Mutating a minibinder against Kytococcus ThiS

The target is the thiamine biosynthesis protein ThiS from Kytococcus.

Target sequence: MSTPTTIRFNGTERTVPPGTTLEQLVTEVLGPGHAGVAAAVGQQVVPAGAWGLTVLAEGDQVELLTPVAGG

Starting binder sequence: SFKDLIKELFRAVGMEPEKKAVNIFAKVIKKNSDLVLKDTEKTRKKLTKKLAKEVKKEFKKEGVNIKDFFGDNEELLNKFTKYAIYLYKQYMSQ

This is the structural model for those sequences.
């Protein structure tokens, strides 16, 4: 079993299974069918079409931009 | 173009990329190109607030109601502006 990956999510540490993609993280946080979300990893904006190919690495800083908090 | 990236950012967060709003963000970021390109993690918060304030002034000047896009949500405006800074740095790195 691999060691969990530790990332910074909106400035707070969070652990994810090794191999977790940005798409999987967004779905976990916002639920399936999420819409109206932009994301950045390491201060690079990642277009939604690339989230499924973006594997999160140890120490990555992930930021989400959503117009509606909780919504 | 950089304006196209701004349009895509509006669309990504479910906002209509209205022409004046897109132009205002592009104008403010380009006007401050030197500061944006020198931006570091240490300076980002202060720079973001400065540019968001300039954006608000330009919305007023152009008669565009900024609340139609961001409501009274200063955090949203700041985060959107920060992403515009990221996009400009990505754009200029090519």
């Amino acid at each position: 079993m691999s060691t969990p990956t530790t990332i910074r999510f909106n400035g707070t540490e969070r652990t994810v299974p090794p191999g977790t993609t940005l798409e999987q993280l967004v779905t976990e946080v916002l639920g399936p069918g999420h819409a109206g979300v932009a994301a950045a990893v390491g201060q690079q904006v990642v277009p939604a079409g690339a989230w499924g190919l973006t594997v999160l690495a140890e120490g990555d800083q992930v930021e989400l931009l959503t117009p509606v908090a909780g919504g | 173009s950089f304006k196209d990236l701004i349009k895509e950012l509006f669309r990504a967060v479910g906002m209509e990329p209205e022409k004046k709003a897109v132009n205002i963000f592009a104008k403010v970021i380009k006007k401050n190109s030197d500061l944006v390109l020198k931006d570091t993690e240490k300076t980002r918060k202060k720079l973001t607030k400065k540019l968001a304030k300039e954006v608000k002034k330009e919305f007023k000047k152009e008669g565009v109601n900024i609340k139609d896009f961001f409501g009274d949500n200063e955090e949203l405006l700041n985060k959107f502006t920060k992403y515009a800074i990221y996009l400009y740095k990505q754009y200029m790195s090519q």

All structures and effects on binding described here come from a prediction model, not from laboratory measurement.

The first variant, Val13Asn, is predicted to diminish binding sharply. In the starting design, Val13 on the binder's first helix rests against the target's Leu65 and Pro67. With asparagine there, the model cannot place the binder reliably. A polar amide is probably a poor partner for these hydrocarbon side chains.

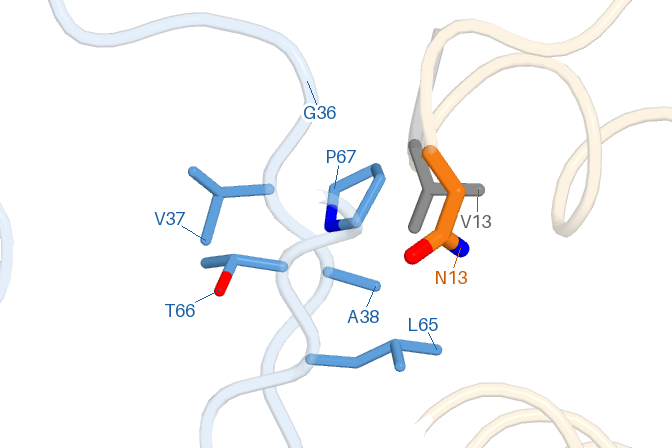
Val13Asn overlaid on the earlier pose near the target's Leu65 and Pro67, with the old side chain gray, the new one orange and target residues blue. Here and below, any dashes link polar atoms that lie close in one sampled model; only those that persist from model to model count as bonds in the text.

Combining Val13Ile, Lys19Glu and Leu76Phe gives a variant that ranks higher and becomes the running best. Isoleucine keeps the contacts with the target's Leu65 and Pro67 and also reaches Gly36. On the binder's fifth helix, Phe76 adds the target's Leu65 to the Pro67 contact that leucine made. Binder position 19 has no steady contact either way. Fuller coverage of a greasy patch is a plausible explanation, though no single mutation can take the credit.

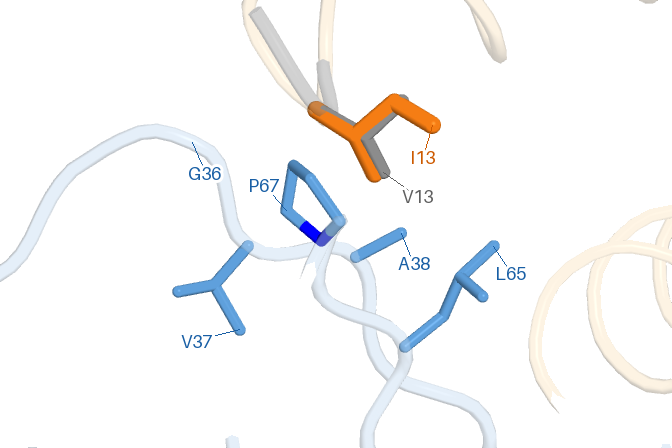
Val13Ile beside the target's Gly36, Leu65 and Pro67.

Asn73Ile makes the binder much less likely to bind, by the model. Asn73 sits in a binder loop and only grazes the target's Pro67 and Ala69, yet the variant has no dependable pose. Such faint contacts do not explain the loss. The loop may need a small polar residue to hold its shape.

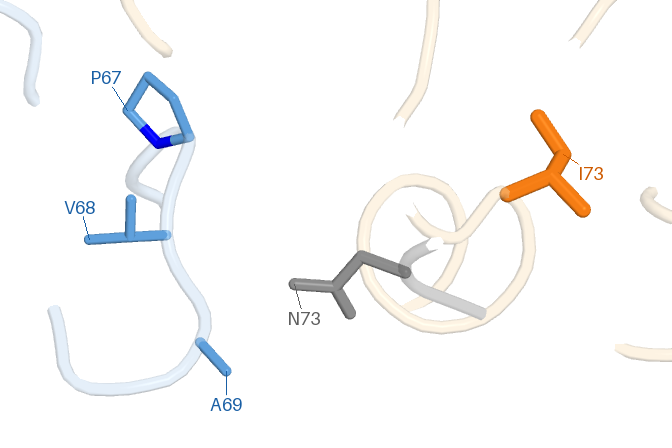
Asn73Ile overlaid on the earlier pose near the target's Pro67, Val68 and Ala69.

Ala12Asn is expected to hurt. The binder's Ala12 forms a backbone-to-backbone hydrogen bond with the target's Val37, and asparagine preserves it, so the contacts show no clear cause. Perhaps a larger side chain fits awkwardly where the two backbones come so close.

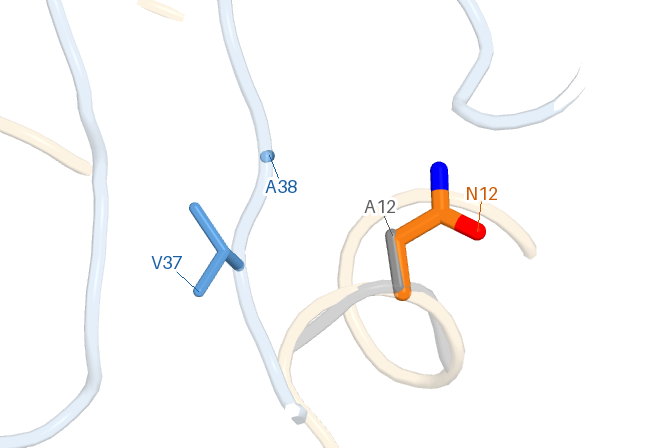
Ala12Asn next to the target's Val37 and Ala38.

A variant with Ile13Thr, Phe80Ser and Gln90Asn ranks far lower than the running best. Threonine holds on to the target's Leu65 but loses Gly36 and Pro67. Ser80, like the phenylalanine it replaces, only brushes Leu65. The shorter Asn90 still meets the target's Gln44, but gives up glutamine's packing and backbone hydrogen bond with Val45. Elsewhere, the binder's Asn73 gains a hydrogen bond to the target's Pro67 backbone, while its Arg44 stops packing against the target's Gln43. Lost hydrophobic coverage may contribute, but the three effects cannot be separated.

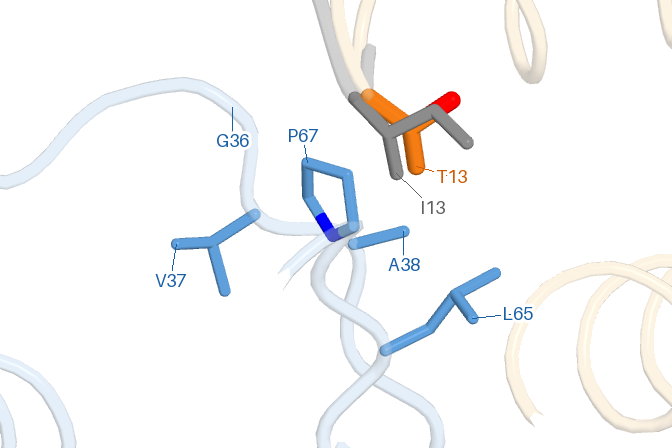
Ile13Thr with the target's Gly36, Leu65 and Pro67.

Together, Phe76Met, Lys79Trp and Gln90Leu are predicted to be very harmful, and the model finds no convincing pose. In the running best, Lys79 lies against the target's Leu65 and hydrogen-bonds to the backbone of Leu64, which bulky tryptophan may be unable to do. The variant also removes the binder's ring from the target's Leu65 and Pro67, and its amide from beside Val45. Any of these could be responsible.

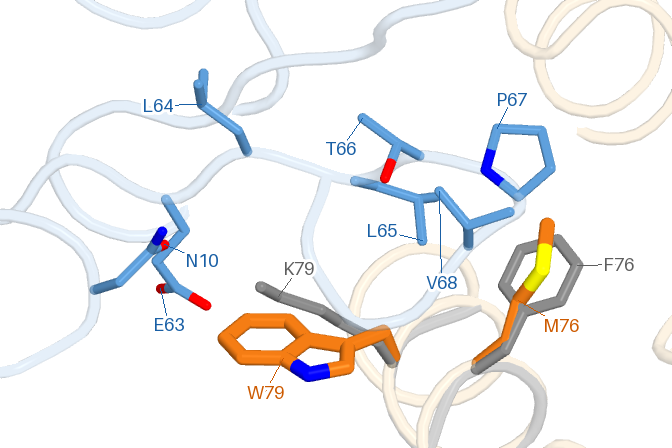
Lys79Trp and Phe76Met overlaid on the earlier pose near the target's Leu64, Leu65 and Pro67.

Arg44Ile, Phe76Val and Lys79His are expected to hurt badly as a set. On the binder's third helix, Ile44 hardly reaches the target's Gln43, where arginine rested. Val76 keeps the target's Pro67 but loses Leu65, and His79 keeps Leu65 but loses the hydrogen bond to Leu64. The binder's Ile13 also slips off the target's Pro67. Each replacement has less reach than the original, which may loosen the interface.

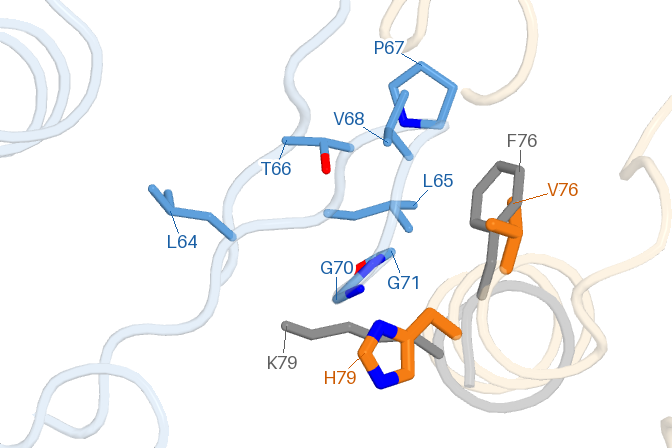
Phe76Val and Lys79His beside the target's Leu64, Leu65 and Pro67.

The variant carrying Leu9Met, Ile13Val and Glu41Lys ranks lower. The binder's Leu9 lightly touched the target's Ala38 and Leu65, whereas methionine makes no lasting contact. Val13 keeps Leu65 but lets go of Gly36 and Pro67, and Lys41 loses glutamate's hydrogen bond to the target's Gln61. The binder's Asn73 again picks up a bond to the target's Pro67 backbone, apparently too little to compensate. The result fits a preference for isoleucine at position 13 without proving it.

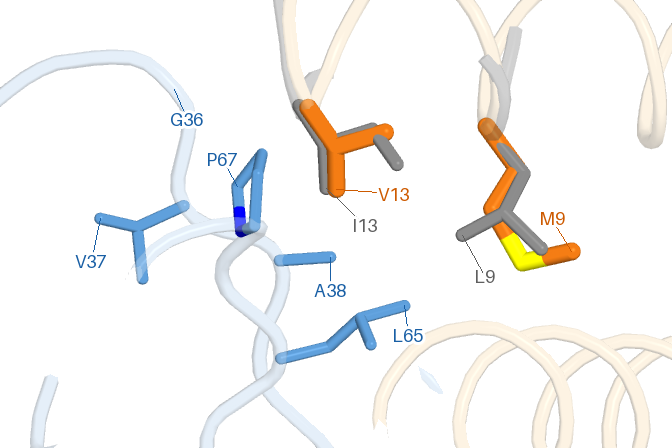
Ile13Val and Leu9Met near the target's Gly36, Ala38, Leu65 and Pro67.

With Phe76Ile, Tyr83Ile and Tyr86Gly, the model judges binding far less likely and settles on no reliable pose. These mutations strip three rings from the binder's fifth helix. Besides Phe76, Tyr83 covered the target's Ala38, Ala39, Ala40, Val45 and Leu65, and hydrogen-bonded to the backbones of Ala40 and Glu63. Tyr86 lay against the target's Ala40, Gln43, Val45 and Glu63, also hydrogen-bonding to Glu63. Smaller residues probably leave this strand surface poorly covered, and glycine may weaken the helix too.

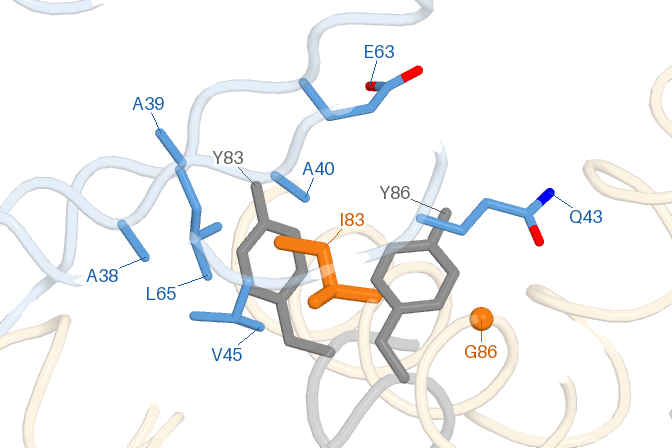
Tyr83Ile and Tyr86Gly with the target's Ala38, Ala39, Ala40, Val45, Glu63 and Leu65.

Phe80Tyr, Lys82Glu and Gln90Glu together are predicted to diminish binding greatly, again leaving the pose uncertain. The binder's Lys82 formed a salt bridge with the target's Glu63, so glutamate there would turn attraction into repulsion. Glu90 lacks the amide that can donate a hydrogen bond to the target's Val45 backbone, and Tyr80 adds a hydroxyl near Leu65. The charge reversal is a natural suspect, but it is not tested alone.

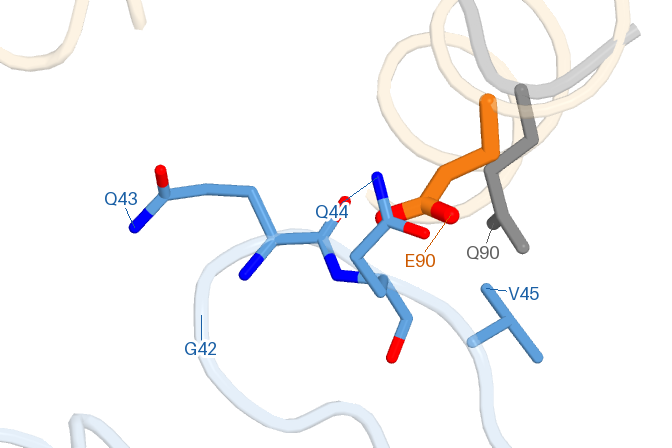
Gln90Glu overlaid on the earlier pose near the target's Gln43, Gln44 and Val45.

Tyr83Phe is predicted to boost binding, and it joins the running best. Removing the hydroxyl sacrifices the hydrogen bonds to the target's Ala40 and Glu63 backbones, but the ring keeps its packing partners and adds Glu63 and Leu64. The binder's Leu9 and Phe80 now settle against the target's Leu65, and its Lys79 gains a hydrogen bond to the target's Asn10. A purely nonpolar ring seems to seat more snugly here. A buried hydroxyl must shed water, and its hydrogen bonds do not always repay that cost.

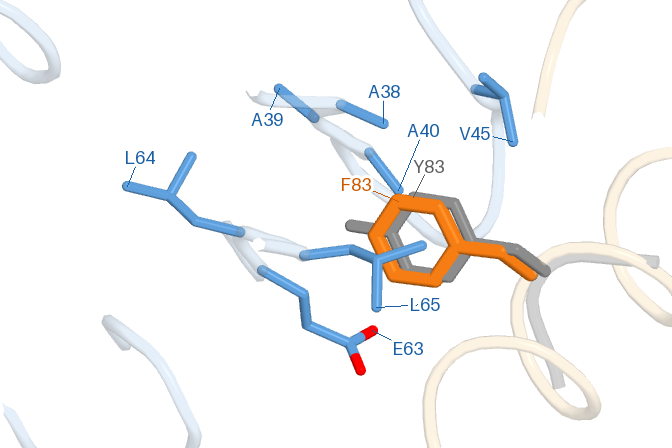
Tyr83Phe among the target's Ala38, Ala39, Ala40, Val45, Glu63, Leu64 and Leu65.

Phe83Lys ranks far lower, with no trustworthy placement of the binder. Phenylalanine sat among the target's three alanines, Val45, Leu64 and Leu65. Lysine would bring a charge into that largely nonpolar setting while losing the ring's broad face, and the target's nearby Glu63 apparently does not rescue it.

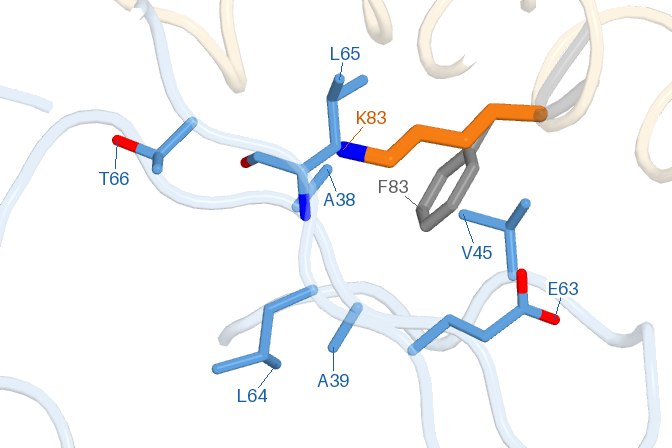
Phe83Lys overlaid on the earlier pose near the target's Ala38, Val45, Glu63 and Leu65.

Leu5Ala, Lys79Leu and Tyr86Leu are predicted to be harmful in combination. Binder position 5 has no steady contact before or after. Leu79 still touches the target's Leu65 but cannot make lysine's hydrogen bonds to Asn10 and Leu64. Leu86 retains only the target's Gln43, losing Ala40, Val45 and Glu63. The binder's Lys82 packs closer to the target's Glu63, while its Arg44 and Phe83 lose packing on Gln43 and Leu64, respectively. Leucine seems an incomplete substitute for side chains that both pack and hydrogen-bond.

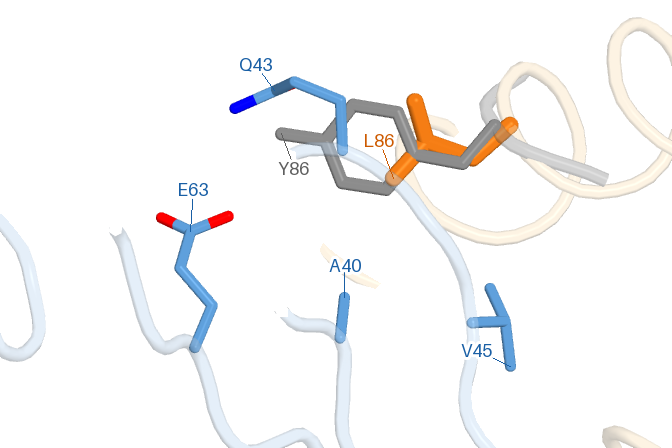
Tyr86Leu beside the target's Ala40, Gln43, Val45 and Glu63.

Lys79Arg is expected to hurt severely, although it keeps the positive charge. Arginine abandons the target's Asn10, Leu64 and Leu65, instead hydrogen-bonding to Thr66 and the Pro67 backbone and leaning on Val68. The whole pose shifts. New contacts appear, including the binder's Glu8 with the target's Val45, but the binder's Ala12 loses its backbone bond to Val37 and its Leu9 leaves Leu65. This site probably depends on lysine's slim shape and compact tip as well as its charge.

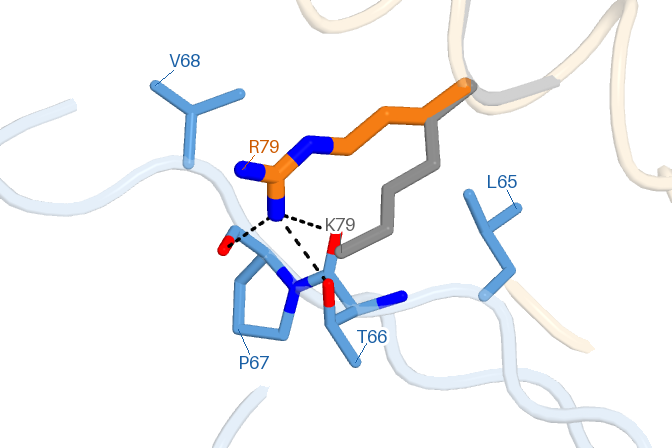
Lys79Arg, with the old binder overlaid on the new pose, near the target's Leu65, Thr66, Pro67 and Val68.

The combination of Glu18Asn, Asn73Asp and Gln90Gly is predicted to be harmless, ranking about level with the running best, and is not carried forward. Binder position 18 stays without steady contact, and Asp73 skims the target's Val68 just as asparagine did. Gly90 gives up all of glutamine's packing and hydrogen bonding with the target's Gln44 and Val45. Unless the other mutations offset a loss, those contacts matter less than they appear to, which cautions against blaming position 90 for the earlier drops.

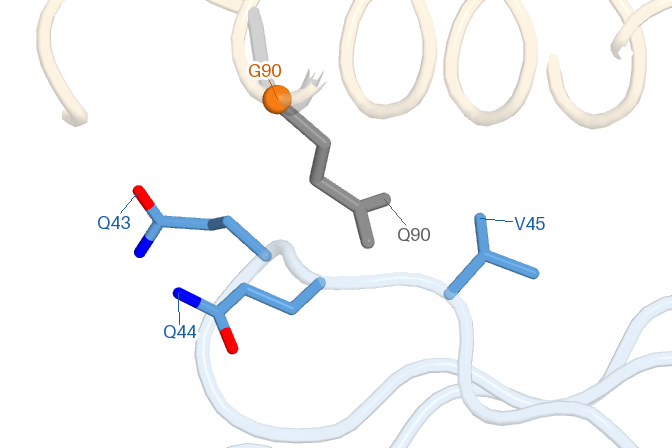
Gln90Gly next to the target's Gln43, Gln44 and Val45.

Ala12Leu makes binding less likely, by the model. Leucine keeps the backbone hydrogen bond to the target's Val37 and adds packing against Ala38, but the binder's Phe83 loses touch with the target's Val45. Since asparagine also ranks lower here, size looks like the shared problem, and the extra bulk may nudge the central ring out of place.

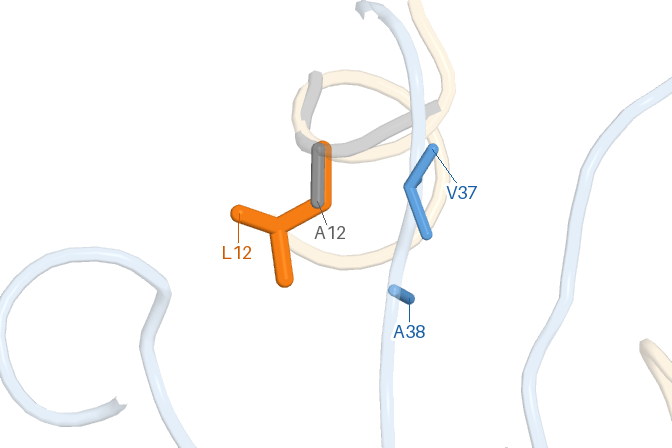
Ala12Leu beside the target's Val37 and Ala38.

The best design overall carries Val13Ile, Lys19Glu, Leu76Phe and Tyr83Phe. It ranks far higher than the starting design, and the model is confident in its interface.

Final binder sequence: SFKDLIKELFRAIGMEPEEKAVNIFAKVIKKNSDLVLKDTEKTRKKLTKKLAKEVKKEFKKEGVNIKDFFGDNEEFLNKFTKFAIYLYKQYMSQ

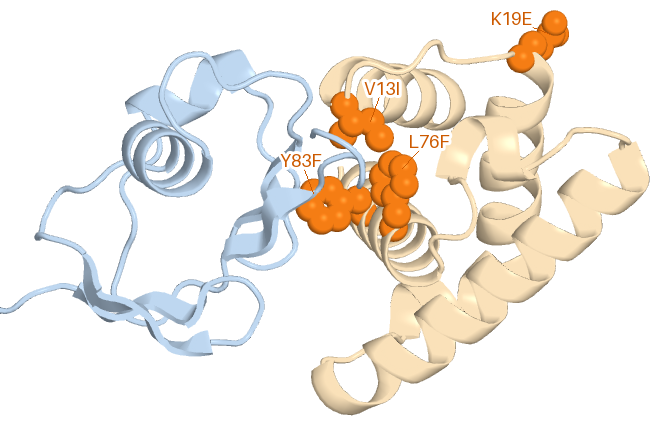
The final complex, with the target pale blue, the binder pale orange and the side chains that differ from the start as orange spheres.

For this target, the predictions favor a hydrophobic center with well-fitted polar contacts around it. Binder position 83 does best with phenylalanine, covering the target's Ala38 to Ala40, Val45 and Leu65. The binder's Ile13 and Phe76, supported by Leu9 and Phe80, surround the target's Leu65, with Phe76 extending to Pro67. Position 12 is best kept as small as alanine, beside the backbone of the target's Val37, and position 79 as lysine, reaching Asn10 and Leu64. The binder's Lys82 and Tyr86 are worth keeping opposite the target's Glu63, though that evidence comes only from combined mutations, while Gln90 appears dispensable.

The predictions argue against polar residues at binder position 13, lysine at 83, extra bulk at 12, isoleucine in the loop at 73, and even the seemingly mild exchange of lysine for arginine at 79.